User: How does a small helical binder grip a surface where acidic loops lie beside an exposed hydrophobic patch? It has to pair with carboxylates that water already solvates well, while also covering nonpolar side chains. The target is a CBS domain-containing protein from Archangiaceae.

Target: MTPDAVSAHPEMTLMAAAEMMRLLNVDTLPVVEDERVVGLVTDRGIVVRGLALGFDPRTTPIVRVMARHVPGCEPHEDAREVAERMRQLRVRRLIVMDAQERLLGSVSLGELQQGPRTAPPEDEEIFVHPRP

Starting 65-residue minibinder: NLMRKIRNFMRFIKRLLRLLRRLIRKYRRLGESAEGQKTKRKIKLLIKIILSNIRDFIAARKAEQ

Backbone model:
Amino acid sequence: MTPDAVSAHPEMTLMAAAEMMRLLNVDTLPVVEDERVVGLVTDRGIVVRGLALGFDPRTTPIVRVMARHVPGCEPHEDAREVAERMRQLRVRRLIVMDAQERLLGSVSLGELQQGPRTAPPEDEEIFVHPRP
Amino acid sequence: NLMRKIRNFMRFIKRLLRLLRRLIRKYRRLGESAEGQKTKRKIKLLIKIILSNIRDFIAARKAEQ
Repeated sequence: MTPDAVSAHPEMTLMAAAEMMRLLNVDTLPVVEDERVVGLVTDRGIVVRGLALGFDPRTTPIVRVMARHVPGCEPHEDAREVAERMRQLRVRRLIVMDAQERLLGSVSLGELQQGPRTAPPEDEEIFVHPRP
Repeated sequence: NLMRKIRNFMRFIKRLLRLLRRLIRKYRRLGESAEGQKTKRKIKLLIKIILSNIRDFIAARKAEQ
């Protein structure tokens, strides 16, 4: 599990979220409110549900474009079961949440298949959904 | 409400500051190398993002008063 996963806050603008995605080299950010994951904002969502509808990226909050269904796993789940679920969802990285939906981190298929090794590269430790 | 918004924002900023601290530590190890210059650019961009978000948060709270 990669701790300190980076997230967005609900009032963040589309432009600010896009800048974070560019800095972090990710296409997705979990959205956290009251320490709970309440949504998932993606670069595709910003384009298709934001810019394409004429929303101003400098003022429009990400909650207007985020997905409210956020797939995830709990930290104690069996690694093989999580890996199988990631394969079925077609995701390479999954958000790790507790029973209260608090963001704990993320996990990749590589981490589940090889087990713990030396720390992953620092850039990858901060990404929720790194690009391949 | 306002207190919840402030708490959520401060936690968001704290997470960004932890990232910034890790990037600065990485830059100190890498120095003037090519990877060091790439890390330095990430640090500058992250600082801009942090300041921009603080400015926007303050402006939004003033508009609500």

Expert: The binder starts with basic residues facing the target's acids, and hydrophobic residues from two helices against target H9, M12, M20 and L23. Every structure and binding effect here is computed, not measured. Each variant is built on, and compared with, the best design so far, called the working design.

User: What would you anticipate for binding from L45W?

Expert: A predicted decline. Binder L45, in helix 2, rests against target L23, and with tryptophan the complex cannot be modelled reliably. The indole may be too bulky here.

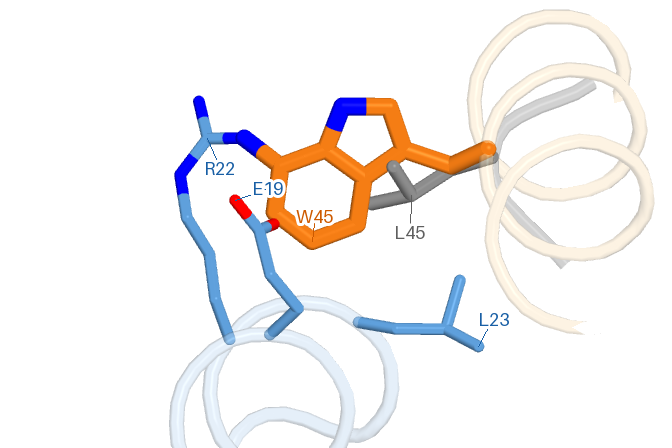
L45W beside target E19, R22 and L23, with the old side chain gray, the new one orange and target residues blue. Throughout, dashed lines are the polar contacts of just the one model drawn; a bond that most other predictions lack is treated as absent in the text.

User: Is the F9A variant a stronger or weaker binder than the working design?

Expert: Weaker, by prediction. Binder F9, in helix 1, lies against target H9. Alanine leaves the binding mode uncertain, perhaps because a methyl group cannot replace the ring's contact with histidine.

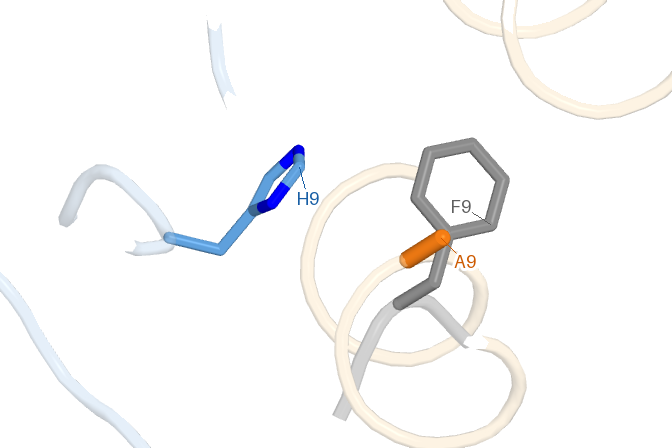
F9A beside target H9.

User: How does L45F affect the bound state?

Expert: It is predicted to be destabilised. Leucine's contact with target L23 again gives way to an unresolved complex, suggesting that aromatic rings fit this position poorly.

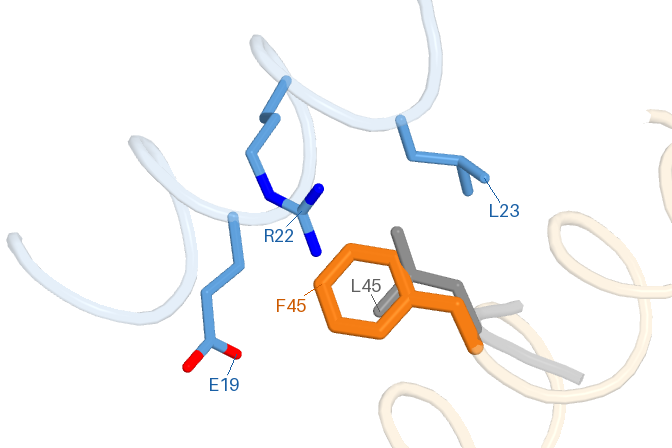
L45F with target E19, R22 and L23.

User: Is N53Y a gain, a loss or neutral for binding?

Expert: A computed loss. Binder N53, in helix 2, only grazes target H9, M12 and A16. Tyrosine yields no dependable placement and may need more room than those residues leave.

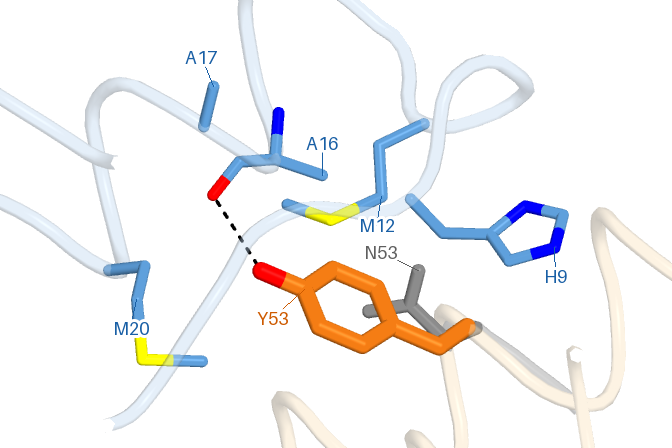
N53Y among target H9, M12, A16, A17 and M20.

User: Does binder L23V favour or disfavour complex formation?

Expert: The prediction is that it disfavours it. This helix 1 leucine has no lasting target contact, yet valine leaves the docking uncertain. The contacts don't explain this, though valine is generally a poorer helix former.

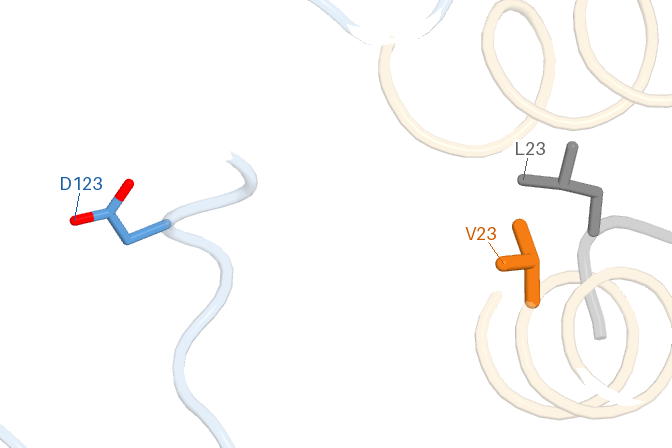
Binder L23V near target D123.

User: Rate R4Y as positive, negative or null for affinity.

Expert: Negative, as modelled. Binder R4, in helix 1, forms salt bridges with target E33 and D34. Tyrosine gives no clear bound arrangement, plausibly because it offers these acids no positive charge.

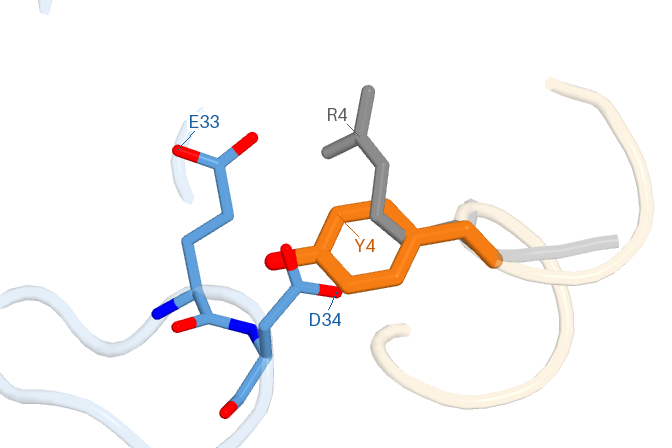
R4Y near target E33 and D34, with the variant laid onto the earlier design's pose.

User: What would you expect from A60R?

Expert: A large predicted improvement. Binder A60, in helix 2, has no regular partner, whereas arginine lies against target E11 and hydrogen-bonds to the backbone of target T59. Its length and polar tip seem to bring these loops within reach. Elsewhere, binder N8 settles against target D34, and binder K48 gains a salt bridge with target E19. This becomes the working design.

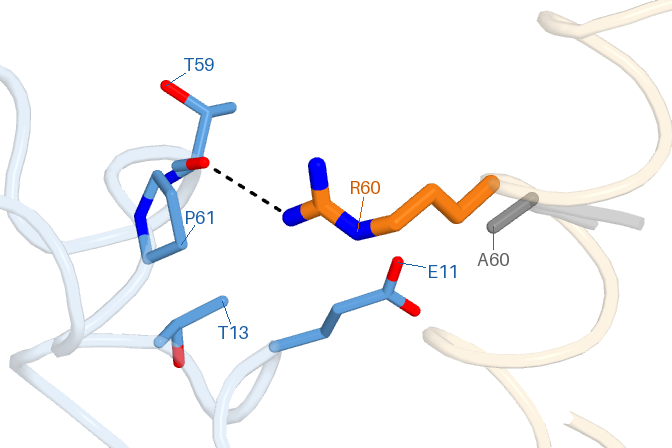
A60R with target E11, T13, T59 and P61.

User: Does E64R make a stronger binder or a weaker one?

Expert: A far weaker one, by prediction. Binder E64, in helix 2, sits near the like-charged target E11, but arginine finds no stable partner. Binder R60 also loses target E11, binder K48 loses target E19, and binder N53 loses the hydrogen bond it makes to target H9 in the working design. Those losses may outweigh any relief from repulsion.

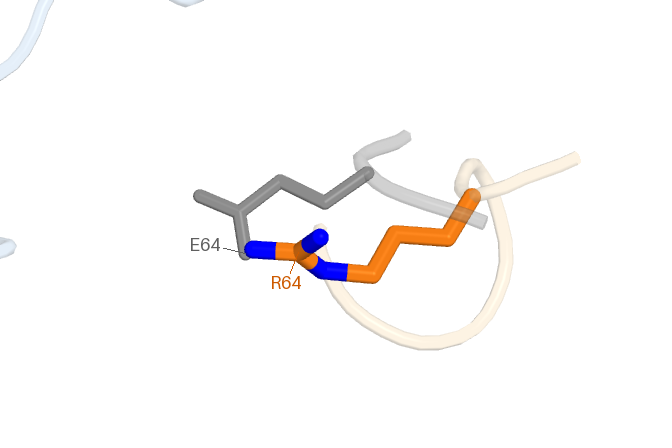
E64R with the old binder laid onto the new pose and no target residue close enough to draw.

User: What do binder E35W and N53H together do to the bound state?

Expert: They are predicted to destabilise it greatly. In helix 2, binder E35 has no consistent contact, while N53 hydrogen-bonds to target H9. The variant cannot be placed reliably, and neither mutation can be blamed alone.

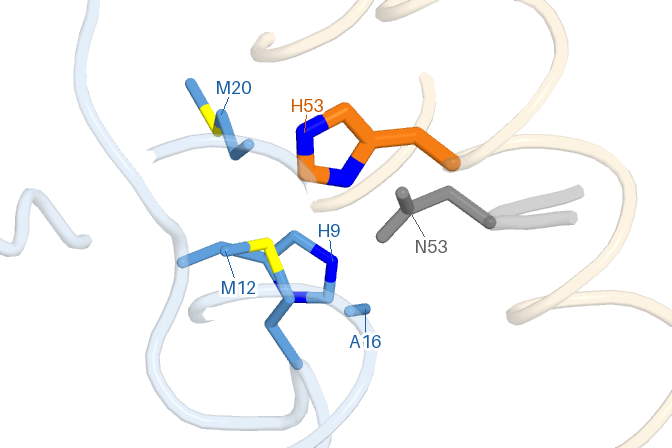
N53H with target H9, M12, A16 and M20.

User: Label K5L with K26M as gain, loss or neutral.

Expert: A large computed loss. In helix 1, binder K5 pairs with target E11, while K26 now has no steady partner. With both made nonpolar, no convincing complex emerges. Losing charge against an acidic surface could be why, but their separate effects are unknown.

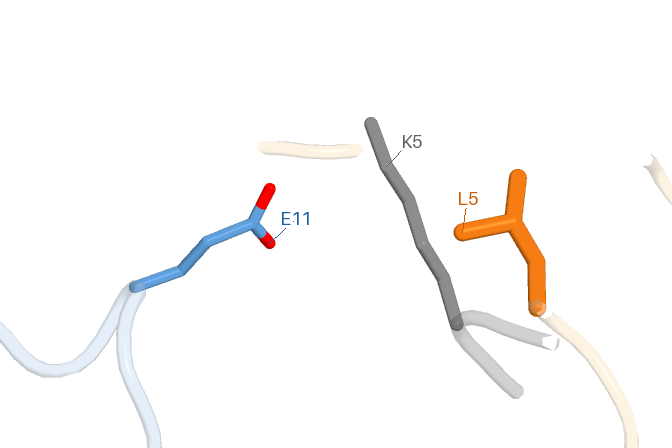
K5L near target E11, with the variant laid onto the earlier design's pose.

User: Is complex formation favoured or disfavoured by R4H?

Expert: Strongly disfavoured, as modelled. Arginine's salt bridges to target E33 and D34 give way to a glancing contact with D34, and the links from binder K48 to target E19 and binder N53 to target H9 disappear. Histidine, mostly uncharged at neutral pH, probably suits these acids poorly.

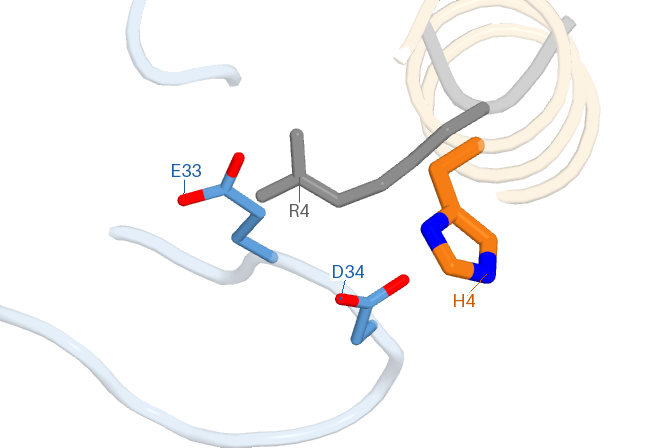
R4H beside target E33 and D34.

User: How would you rate binder L23Y for affinity?

Expert: Positive, by prediction. Where leucine has no lasting contact, tyrosine rests against the target's own L23. The longer side chain seems to reach a hydrophobic surface that leucine and valine cannot. The working design now carries A60R and L23Y.

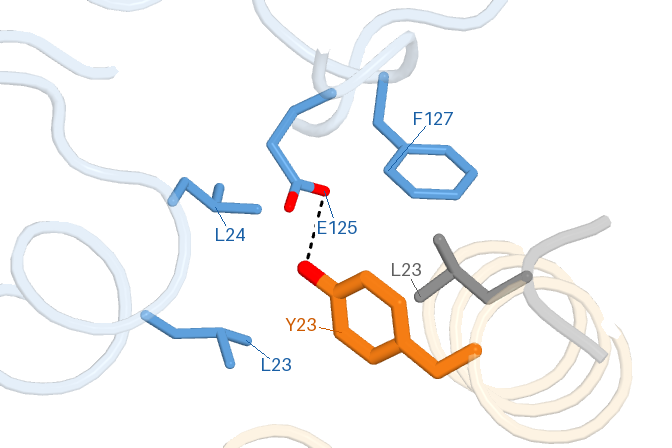
Binder L23Y with target L23, L24, E125 and F127.

User: What outcome would you anticipate from F9T?

Expert: A steep predicted decline. The ring that meets target H9 is gone, and the binder's placement becomes uncertain. Together with F9A, this suggests that small side chains cannot fill the space.

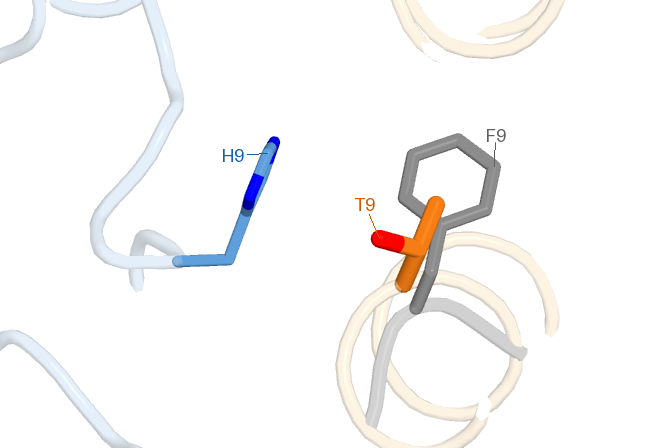
F9T near target H9, with the variant laid onto the earlier design's pose.

User: Is the binder stronger or weaker with R22K?

Expert: Neither; predicted binding is about equal. Binder R22, in helix 1, forms a salt bridge with target D4 and lies against target I126 and F127. Lysine holds none of these steadily, so they appear dispensable, at least while the charge remains. The working design keeps arginine.

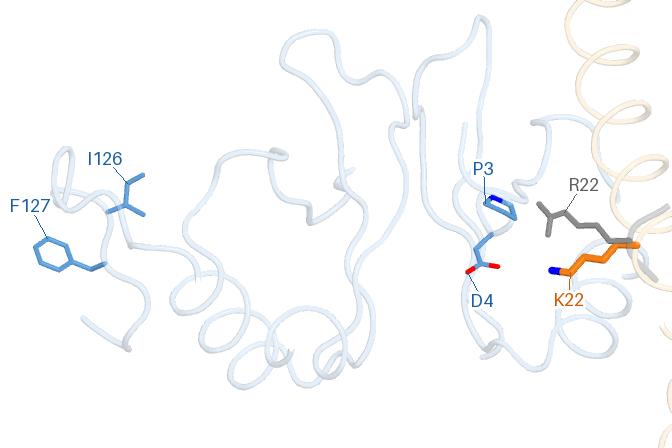
Binder R22K with target P3, D4, I126 and F127.

User: How would you characterise the impact of R15S with N53S on the bound state?

Expert: It is predicted to be stabilised. Binder R15, in helix 1, brushes target A5 and S7, and binder N53 hydrogen-bonds to target H9; neither serine has a regular partner. Binder L45 gains contact with target E19, while binder K5 loses target E11 and binder F12 loses target M20. These contacts don't explain the improvement, and neither mutation earns credit alone. Both join the working design.

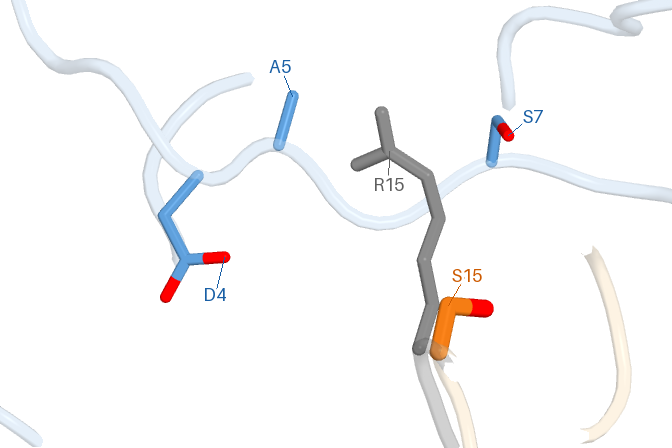
R15S near target D4, A5 and S7.

User: Is R4K a gain, a loss or neutral?

Expert: About neutral, as computed. Lysine gives up the salt bridges to target E33 and D34 and only skims D34. Since tyrosine and histidine fare worse, positive charge may matter more than exact pairing. Arginine stays.

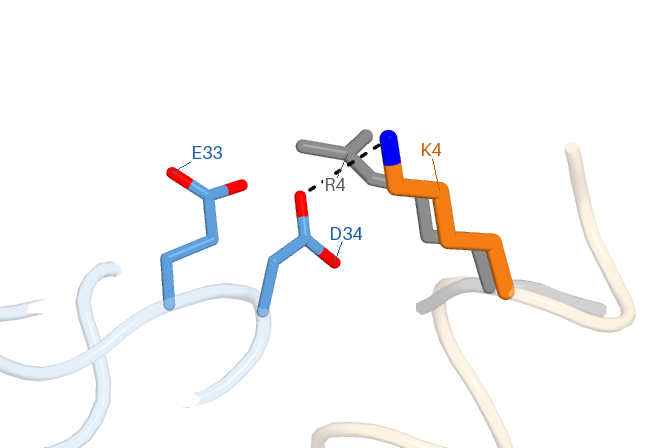
R4K beside target E33 and D34.

User: Is R7I positive, negative or null for affinity?

Expert: Most likely null, by prediction. Neither arginine nor isoleucine at this helix 1 position engages the target consistently, which may explain the tolerance. The mutation is not carried forward.

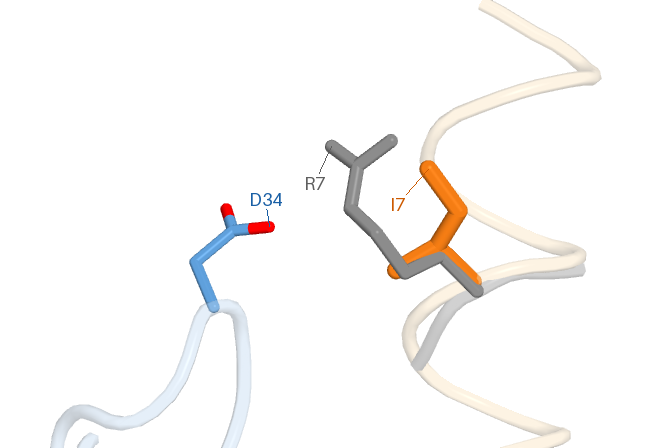
R7I near target D34.

User: Which design comes out best overall?

Expert: The one carrying R15S, L23Y, N53S and A60R. It is predicted to bind far better than the start, with a confidently modelled interface.

Final design: NLMRKIRNFMRFIKSLLRLLRRYIRKYRRLGESAEGQKTKRKIKLLIKIILSSIRDFIARRKAEQ

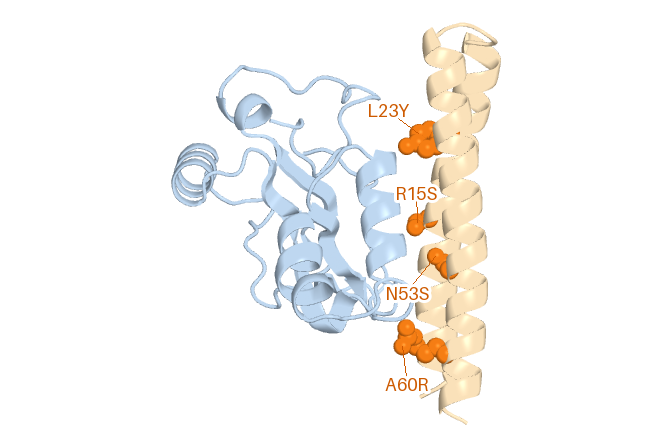
The whole final complex, with the target pale blue, the binder pale orange and side chains that differ from the start as orange spheres.

User: What does this target want from a binder?

Expert: The predictions favour positive charges around a hydrophobic centre. Binder position 4 suits arginine or lysine near target E33 and D34, and position 60 suits an arginine reaching target E11 and T59. Binder R11, K38, K48 and R61 add salt bridges to target E35, D123, E19 and E11 respectively, though no mutation tests them.

In the centre, they favour phenylalanine at binder position 9 against target H9, with tyrosine at 23 and leucine at 45 against target L23. Binder F12, L16, L46 and I49, also untested, complete the packing. Serines at binder positions 15 and 53 are favoured as a pair.

In the binder, the predictions argue against small residues at 9, aromatics at 45, valine at 23, tyrosine at 53, uncharged rings at 4, and the pairs K5L with K26M and E35W with N53H. They also disfavour arginine at 64, despite the target acid nearby.